# Shaping a nanobody against a polyketide cyclase/dehydrase family protein

Our target was a polyketide cyclase/dehydrase and lipid transport protein from Bacilli.

Target sequence: MKFSFELKTDATLEQVWGLYEDVNKWFSWESDLEDISLESEFKTGTHGTMKLVGRPQVTFVLESVTTNKEFTNKTIIPSIGEIYFSHEISKIDDKTLVKHSVEFVPLNRKAISEDLGLVSQVFSSVPKSVFSLLEVANG

Starting nanobody, numbered sequentially along the chain: QVQLVETGGGLVQPGGSLRLSCTASGFSISGYVMTWYRQAPGKQRELVAVIYPSGKIVNYTDSVRGRFTISRDNTKNMVYLQMNSLKPEDTAVYYCNVFFGSSWGQGTQVTVSS

Backbone model:
Amino acid sequence: MKFSFELKTDATLEQVWGLYEDVNKWFSWESDLEDISLESEFKTGTHGTMKLVGRPQVTFVLESVTTNKEFTNKTIIPSIGEIYFSHEISKIDDKTLVKHSVEFVPLNRKAISEDLGLVSQVFSSVPKSVFSLLEVANG
Amino acid sequence: QVQLVETGGGLVQPGGSLRLSCTASGFSISGYVMTWYRQAPGKQRELVAVIYPSGKIVNYTDSVRGRFTISRDNTKNMVYLQMNSLKPEDTAVYYCNVFFGSSWGQGTQVTVSS
């Protein structure tokens, strides 16, 4: 089950990517970020930790990283399932399309309509973060 | 304003039982996935139990499975945690919240001591 939000920007792929690959810059665009760290470089397989205001600290893994194209981090919710946070950028005409997504994969079952509440609760801050990302990328 | 009030904590001997209650105000819980968390001294807040809007889908962290039961009453805007066969390692402050919520109540202290 996946929710997505996308916007076009005059910023270049490289300008947006520069805000992704340096996690110290996430404080400028990621809603309610209190803390972020990586155990290694910004690449596929690197583990990290993240703390949002009012929420427990979470660990994640960079499931995939493709420079100037996408990165996806995965968080495991014990006994519940996995959440994938996807960040995609692509060139469309003379603009950059930025698409952020949240995907929930329930443990040992198919997704059902009741999972909508969980996915929408996690997704609720994503559009604001995309607007903030693009504001920073253009400034 | 979202408010969550946890009650029913106390001091109990190992093997004892407690029933926690969570009263929500400022919103209806009926559309939300609701959770219980706990925080022991010097530890991070950890997920204990999850209940979906219908009350038919529940899940538990492994350490409490079979001992704790989460339930809800959407008409009373309440969530419950029945805790049986309590152990010293269950000693913590217990909190309820919406899943992925950022507003917390004061919690209720559960102390299990021999």

All the structures and binding effects described here came from computational prediction, with none measured in a laboratory.

## Across the CDR loops

Let's begin with F100W, in the binder's CDR3. Phe100 lay against the target's Arg55 and Val122, and its backbone hydrogen-bonded to that arginine. Set against the starting design, this candidate was predicted to be an equivalent binder, so it was not kept. Tryptophan preserved those contacts and reached target Phe85 and Gln121, but binder Pro53 lost contact with target Glu114, possibly offsetting the gain.

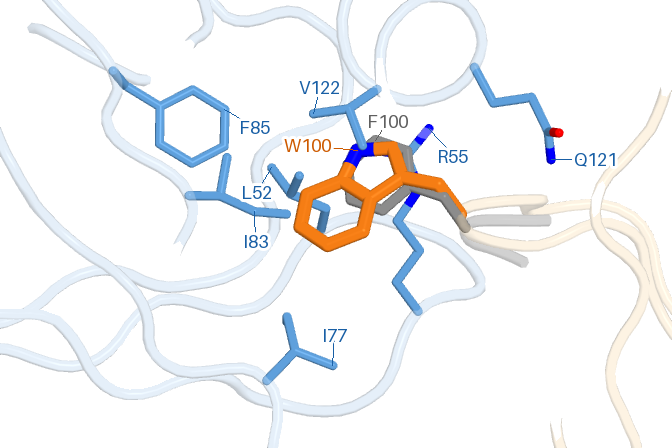
F100W, with the old side chain gray, the new one orange, and target residues including Arg55, Phe85 and Val122 blue. Each close-up shows one of several predicted models, with close polar atoms joined by dashes; some don't hold up in repeat predictions, and the text doesn't count them.

Next came V33I, in CDR1, where valine rested on target Leu118 and made a backbone hydrogen bond to target Gln121. Following this mutation, the target was expected to be bound worse than by the starting design. Isoleucine still met Leu118, but the hydrogen bond was gone. Perhaps the extra carbon nudged the backbone out of position.

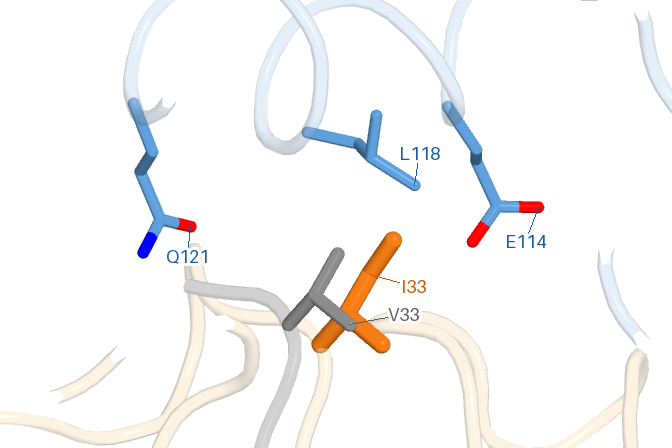
V33I beside target Glu114, Leu118 and Gln121.

Over in CDR2, S54D replaced a serine that hydrogen-bonded to target Glu114 through both backbone and side chain. Now, when it came to this candidate, predicted binding got worse. Both bonds disappeared, as did binder Pro53's contact with Glu114. A hydroxyl that could donate a hydrogen bond to the glutamate had become a carboxylate that probably repelled it.

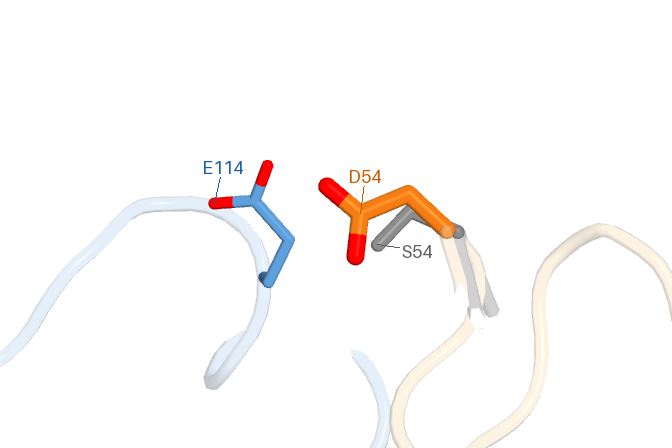
S54D next to target Glu114.

Still from the starting design, one candidate combined I29V, G31S, F100W and G101T. Binder Ile29 and Gly31 had no lasting target contact, Phe100 sat against target Arg55 and Val122, and Gly101 grazed target Gly54 and Arg55. With these mutations, the complex was predicted to form more readily, and this became the best design so far.

Trp100 lost the backbone bond but nestled among target Arg55, Ile83, Phe85 and Val122, while the other new residues made little or no contact. Elsewhere, binder Val33, Leu47 and Ile57 gained contacts with target Gln121, Ile80 and Glu114, respectively. F100W alone had made no difference, so we can credit only the combination.

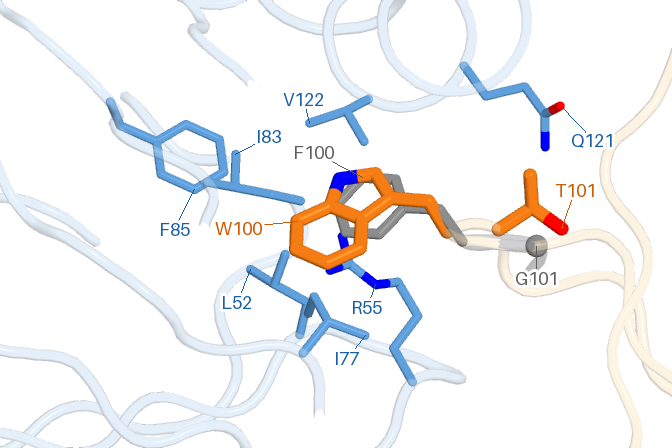
F100W and G101T, with target residues including Arg55, Ile83, Phe85 and Val122.

On that new background, W100D exchanged the ring lying among target Arg55, Ile83, Phe85 and Val122 for aspartate. Compared with the best design so far, this candidate was a far weaker binder in the prediction. It could not be placed reliably on the target, leaving no contacts to inspect. A short, charged side chain was probably a poor match for this largely hydrophobic patch, even with an arginine nearby.

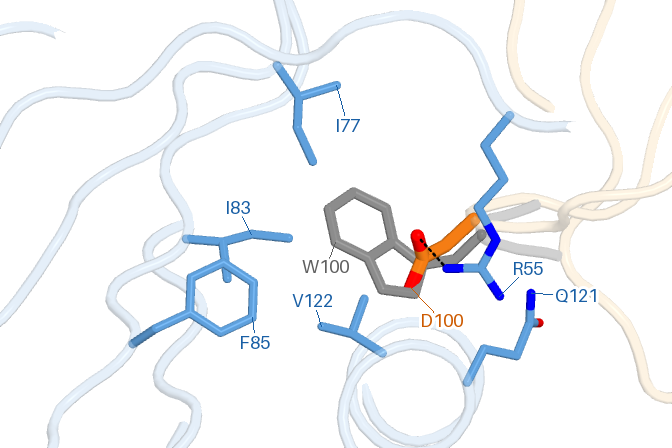
W100D amid target residues including Arg55, Ile77, Phe85 and Val122.

## CDR1, CDR2 and the target helix

What about S31R? The binder's Ser31 only brushed target Gln121. After the mutation, the target was expected to be bound about as well as by the best design so far, and serine stayed. Arginine made the same glancing contact, suggesting that this position lay too far toward the edge for length or charge to matter much.

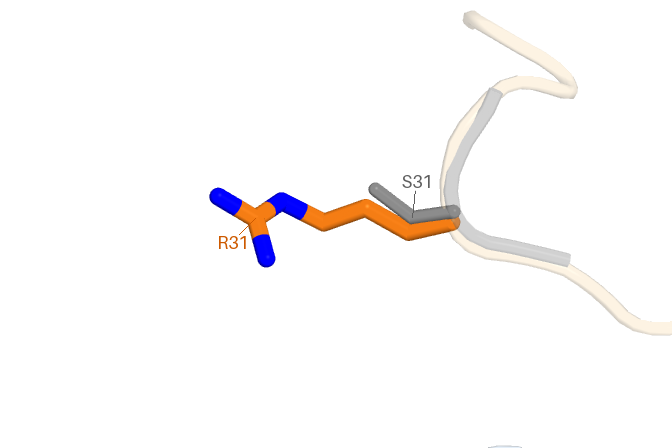
S31R, with no target residue near enough to be drawn.

S54R returned us to the binder serine whose backbone and hydroxyl both bonded to target Glu114. Here, modelled binding got worse. Arginine kept the backbone bond and leaned on the glutamate, but lost the side-chain bond and formed no salt bridge. Since both charges had now fared poorly here, the likely requirement was the fit of a small hydrogen-bond donor.

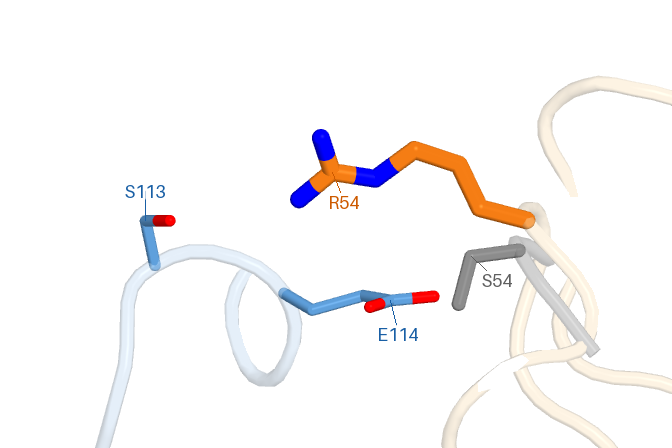
S54R alongside target Ser113 and Glu114.

Next door, P53I replaced a binder proline that rested against target Glu114. Once the binder carried this mutation, its complex was predicted to form more readily, and Ile53 joined the best design so far. The isoleucine only skimmed target Glu114 and Gly117, while binder Asn59 gained contact with target Ile80. Those contacts hardly explain the gain, although removing proline's backbone constraint may have let CDR2 settle more comfortably.

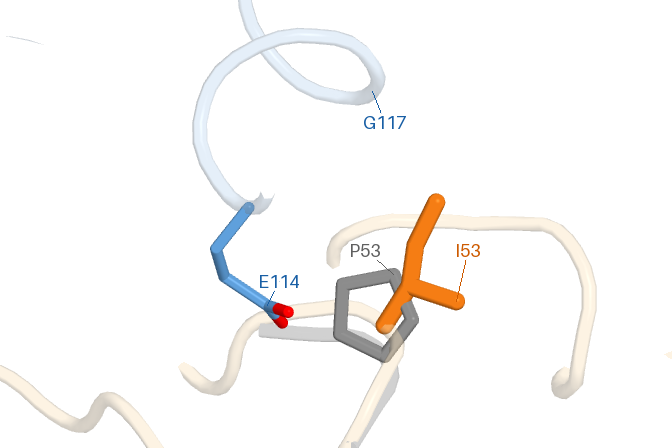
P53I near target Glu114 and Gly117.

## The wider face of CDR2 and CDR3

The next candidate brought together V50W, S54D, G55V and N59A. Binder Val50 and Asn59 both touched target Ile80, and Asn59 hydrogen-bonded to the backbone of target Ser79. Binder Ser54 held target Glu114, which Gly55 only grazed. Against the best design so far, this was predicted to be a far weaker binder.

Trp50 spread over target Ile77, Pro78 and Ile80, but Ala59 lost the hydrogen bond, and neither Asp54 nor Val55 kept a steady contact. Binder Val33, Leu47 and Tyr52 also lost contacts. S54D, already harmful alone, probably contributed, but we cannot apportion the damage.

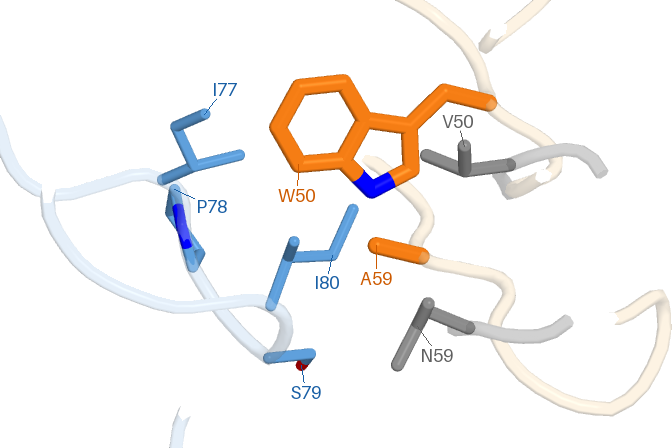
V50W and N59A with target Ile77, Pro78, Ser79 and Ile80.

Now consider Y32H, S54R, V98I and T101S together. Binder Tyr32 lay against target Gln121, Val98 brushed that same residue, Ser54 bonded to target Glu114, and Thr101 skimmed target Gly54 and Arg55. Following these mutations, the target was expected to be bound worse than by the best design so far.

His32, Ile98 and Ser101 made only faint contacts, and Arg54 again lacked the side-chain bond. The backbones of binder Gly55 and Lys56 gained bonds to Glu114, but CDR3 lost contact with target Ile77. S54R was a plausible contributor, given its earlier result.

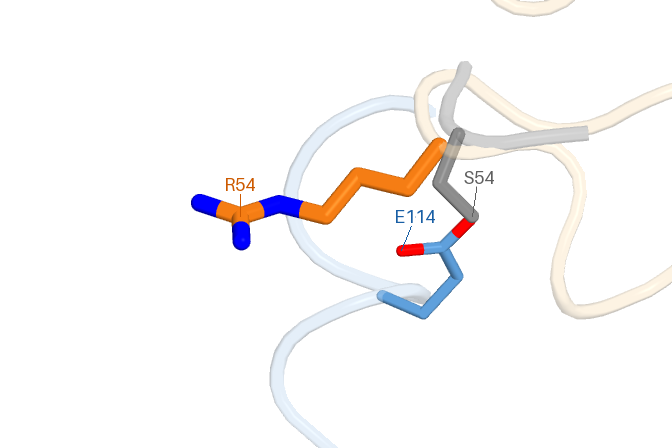
S54R from this combination, beside target Glu114.

Another candidate carried Y32I, Y52R, S54M and S102G. Binder Tyr32 contacted target Gln121, while Tyr52 lay across target Glu114, Asp115 and Leu118. Binder Ser54 bonded to Glu114, and Ser102 met target Gly54. When it came to this set, computed binding got worse.

Ile32 kept its contact. Arg52 formed a salt bridge with Asp115, but also approached the target's positive Arg109. Met54 touched Glu114 without bonding, Gly102 made only light contact, and binder Trp104 lost its hydrogen bond to the backbone of target Gly54. These costs may have outweighed both the salt bridge and new CDR2 backbone bonds to Glu114.

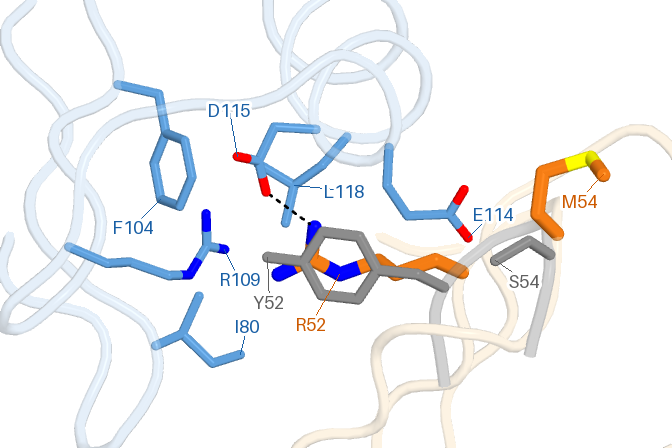
Y52R and S54M, with target residues including Arg109, Glu114, Asp115 and Leu118.

Then came I57Y, W100G, T101L and S102G. Binder Ile57 touched target Ile112 and Glu114, and Trp100 by now reached target Arg55, Ile77, Ile83, Phe85 and Val122. Binder Thr101 and Ser102 lay by target Gly54. With these changes, the complex was predicted to form less readily.

Tyr57 kept the same partners, Leu101 reached target Gln121, and Gly102 scarcely made contact. Gly100 offered only a backbone bond to Arg55. Emptying the hydrophobic patch seems a likely cost, although that mutation was never tried alone.

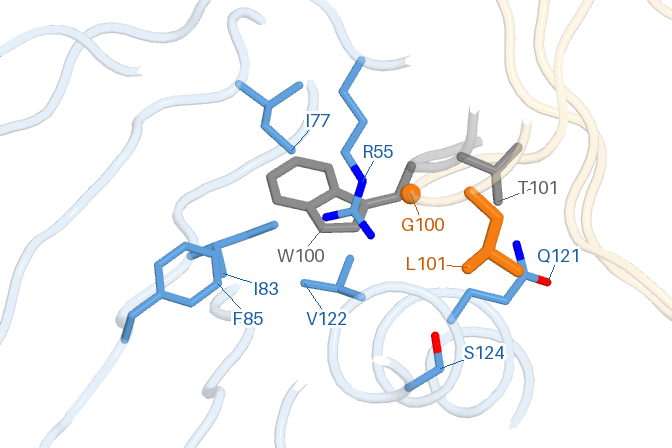
W100G and T101L, with target residues including Arg55, Ile83, Phe85 and Gln121.

A related candidate combined G55S, I57Y, F99L and T101L. Binder Phe99 sat against target Ile77 and Leu118, with a backbone bond to target Gln121. Binder Ile57 met target Ile112 and Glu114, while Gly55 and Thr101 made only slight contacts. Set against the best design so far, it was modelled as a far weaker binder.

No dependable bound arrangement emerged. I57Y and T101L had been compatible with one in the previous candidate, so suspicion falls on losing the aromatic ring at 99 or glycine's flexibility at 55. Neither was isolated.

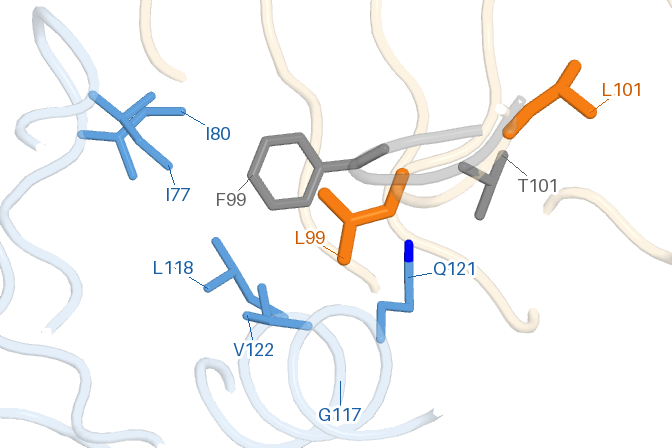
F99L and T101L laid onto the earlier design's pose, with target residues including Ile77, Leu118 and Gln121.

## The flanks of CDR3 and CDR2

T101I changed just the binder threonine that brushed target Gly54 and Arg55. Afterward, the target was expected to be bound about as well as by the best design so far, so threonine remained. Isoleucine reached target Gln121 and binder Trp104 picked up target Arg55, but binder Phe99 and Trp100 both let go of target Ile77. The gains and losses may simply have cancelled.

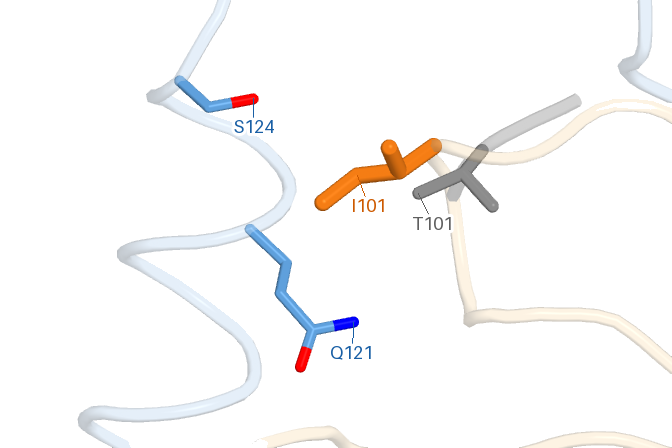
T101I near target Gln121 and Ser124.

Back in CDR2, I57M replaced the isoleucine lying against target Ile112 and Glu114. With this mutation, predicted binding got better, and the candidate became the best design so far. Methionine retained only Glu114, while binder Ile53 settled against target Gly117. Binder Tyr37, Tyr52 and Tyr60 each lost an interaction, so the contacts offer no clear explanation. Perhaps a flexible, unbranched side chain eased the loop's fit against the helix.

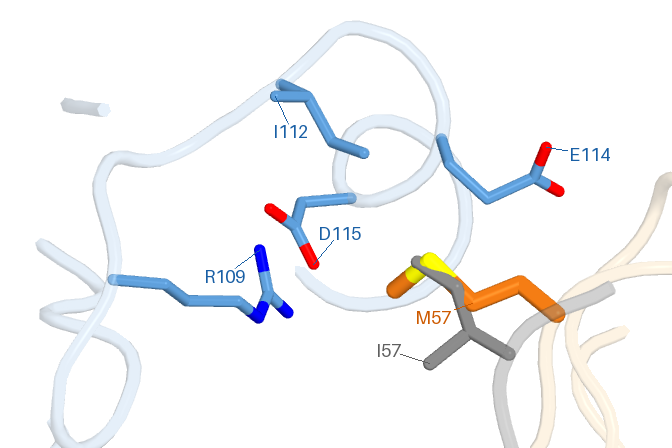
I57M with target Arg109, Ile112, Glu114 and Asp115.

M57E then put glutamate in place of that methionine, which had rested on target Glu114. With the binder so altered, the complex was predicted to form less readily. Glu57 made a salt bridge with target Arg109 and touched target Ile112 and Glu114. Attractive as that sounds, bringing a negative charge beside Glu114, and partly out of water, probably cost more than the bridge returned.

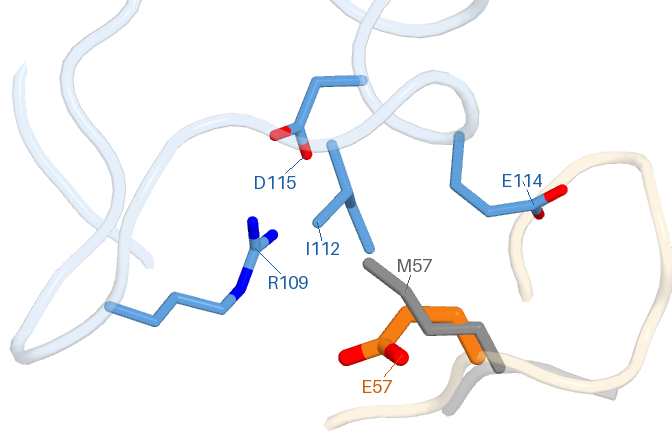
M57E among target Arg109, Ile112, Glu114 and Asp115.

## The interface as a whole

The best design overall carried I29V, G31S, P53I, I57M, F100W and G101T. It was predicted to bind far better than the starting nanobody, with a confidently modelled interface.

Its sequence: QVQLVETGGGLVQPGGSLRLSCTASGFSVSSYVMTWYRQAPGKQRELVAVIYISGKMVNYTDSVRGRFTISRDNTKNMVYLQMNSLKPEDTAVYYCNVFWTSSWGQGTQVTVSS

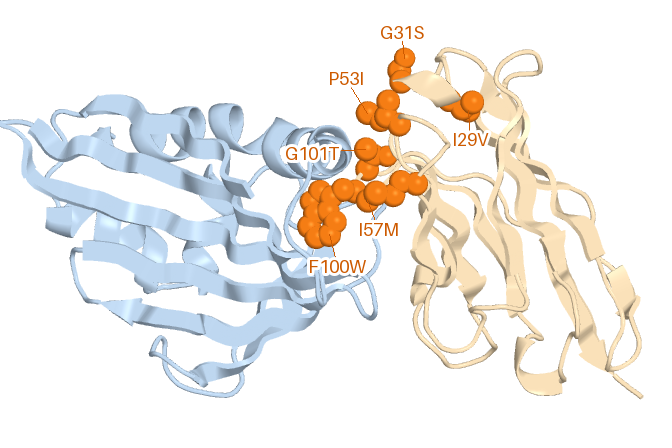
The whole final complex, with the target pale blue, the binder pale orange, and side chains that differ from the start as orange spheres.

So what did this target want? In CDR3, the predictions favored aromatic side chains: Phe99 against target Ile77 and Leu118, and tryptophan or phenylalanine at 100 against target Arg55 and Val122. In CDR1, they favored valine over isoleucine at 33, with its backbone bonded to target Gln121 and binder Tyr32 alongside.

In CDR2, they favored serine at 54, hydrogen-bonded to target Glu114 and flanked by the binder's uncharged Tyr52, Ile53 and Met57. Binder Leu47, Val50 and Asn59 covered target Ile80, while Asn59 and Trp104 bonded to the target's backbone, though none of these supports was tested alone. Binder positions 31 and 101 tolerated the single changes tried.

The predictions argued against an acidic side chain at binder positions 54, 57 or 100, against stripping CDR3 of its rings, and against trading a well-placed neutral residue for the promise of a salt bridge.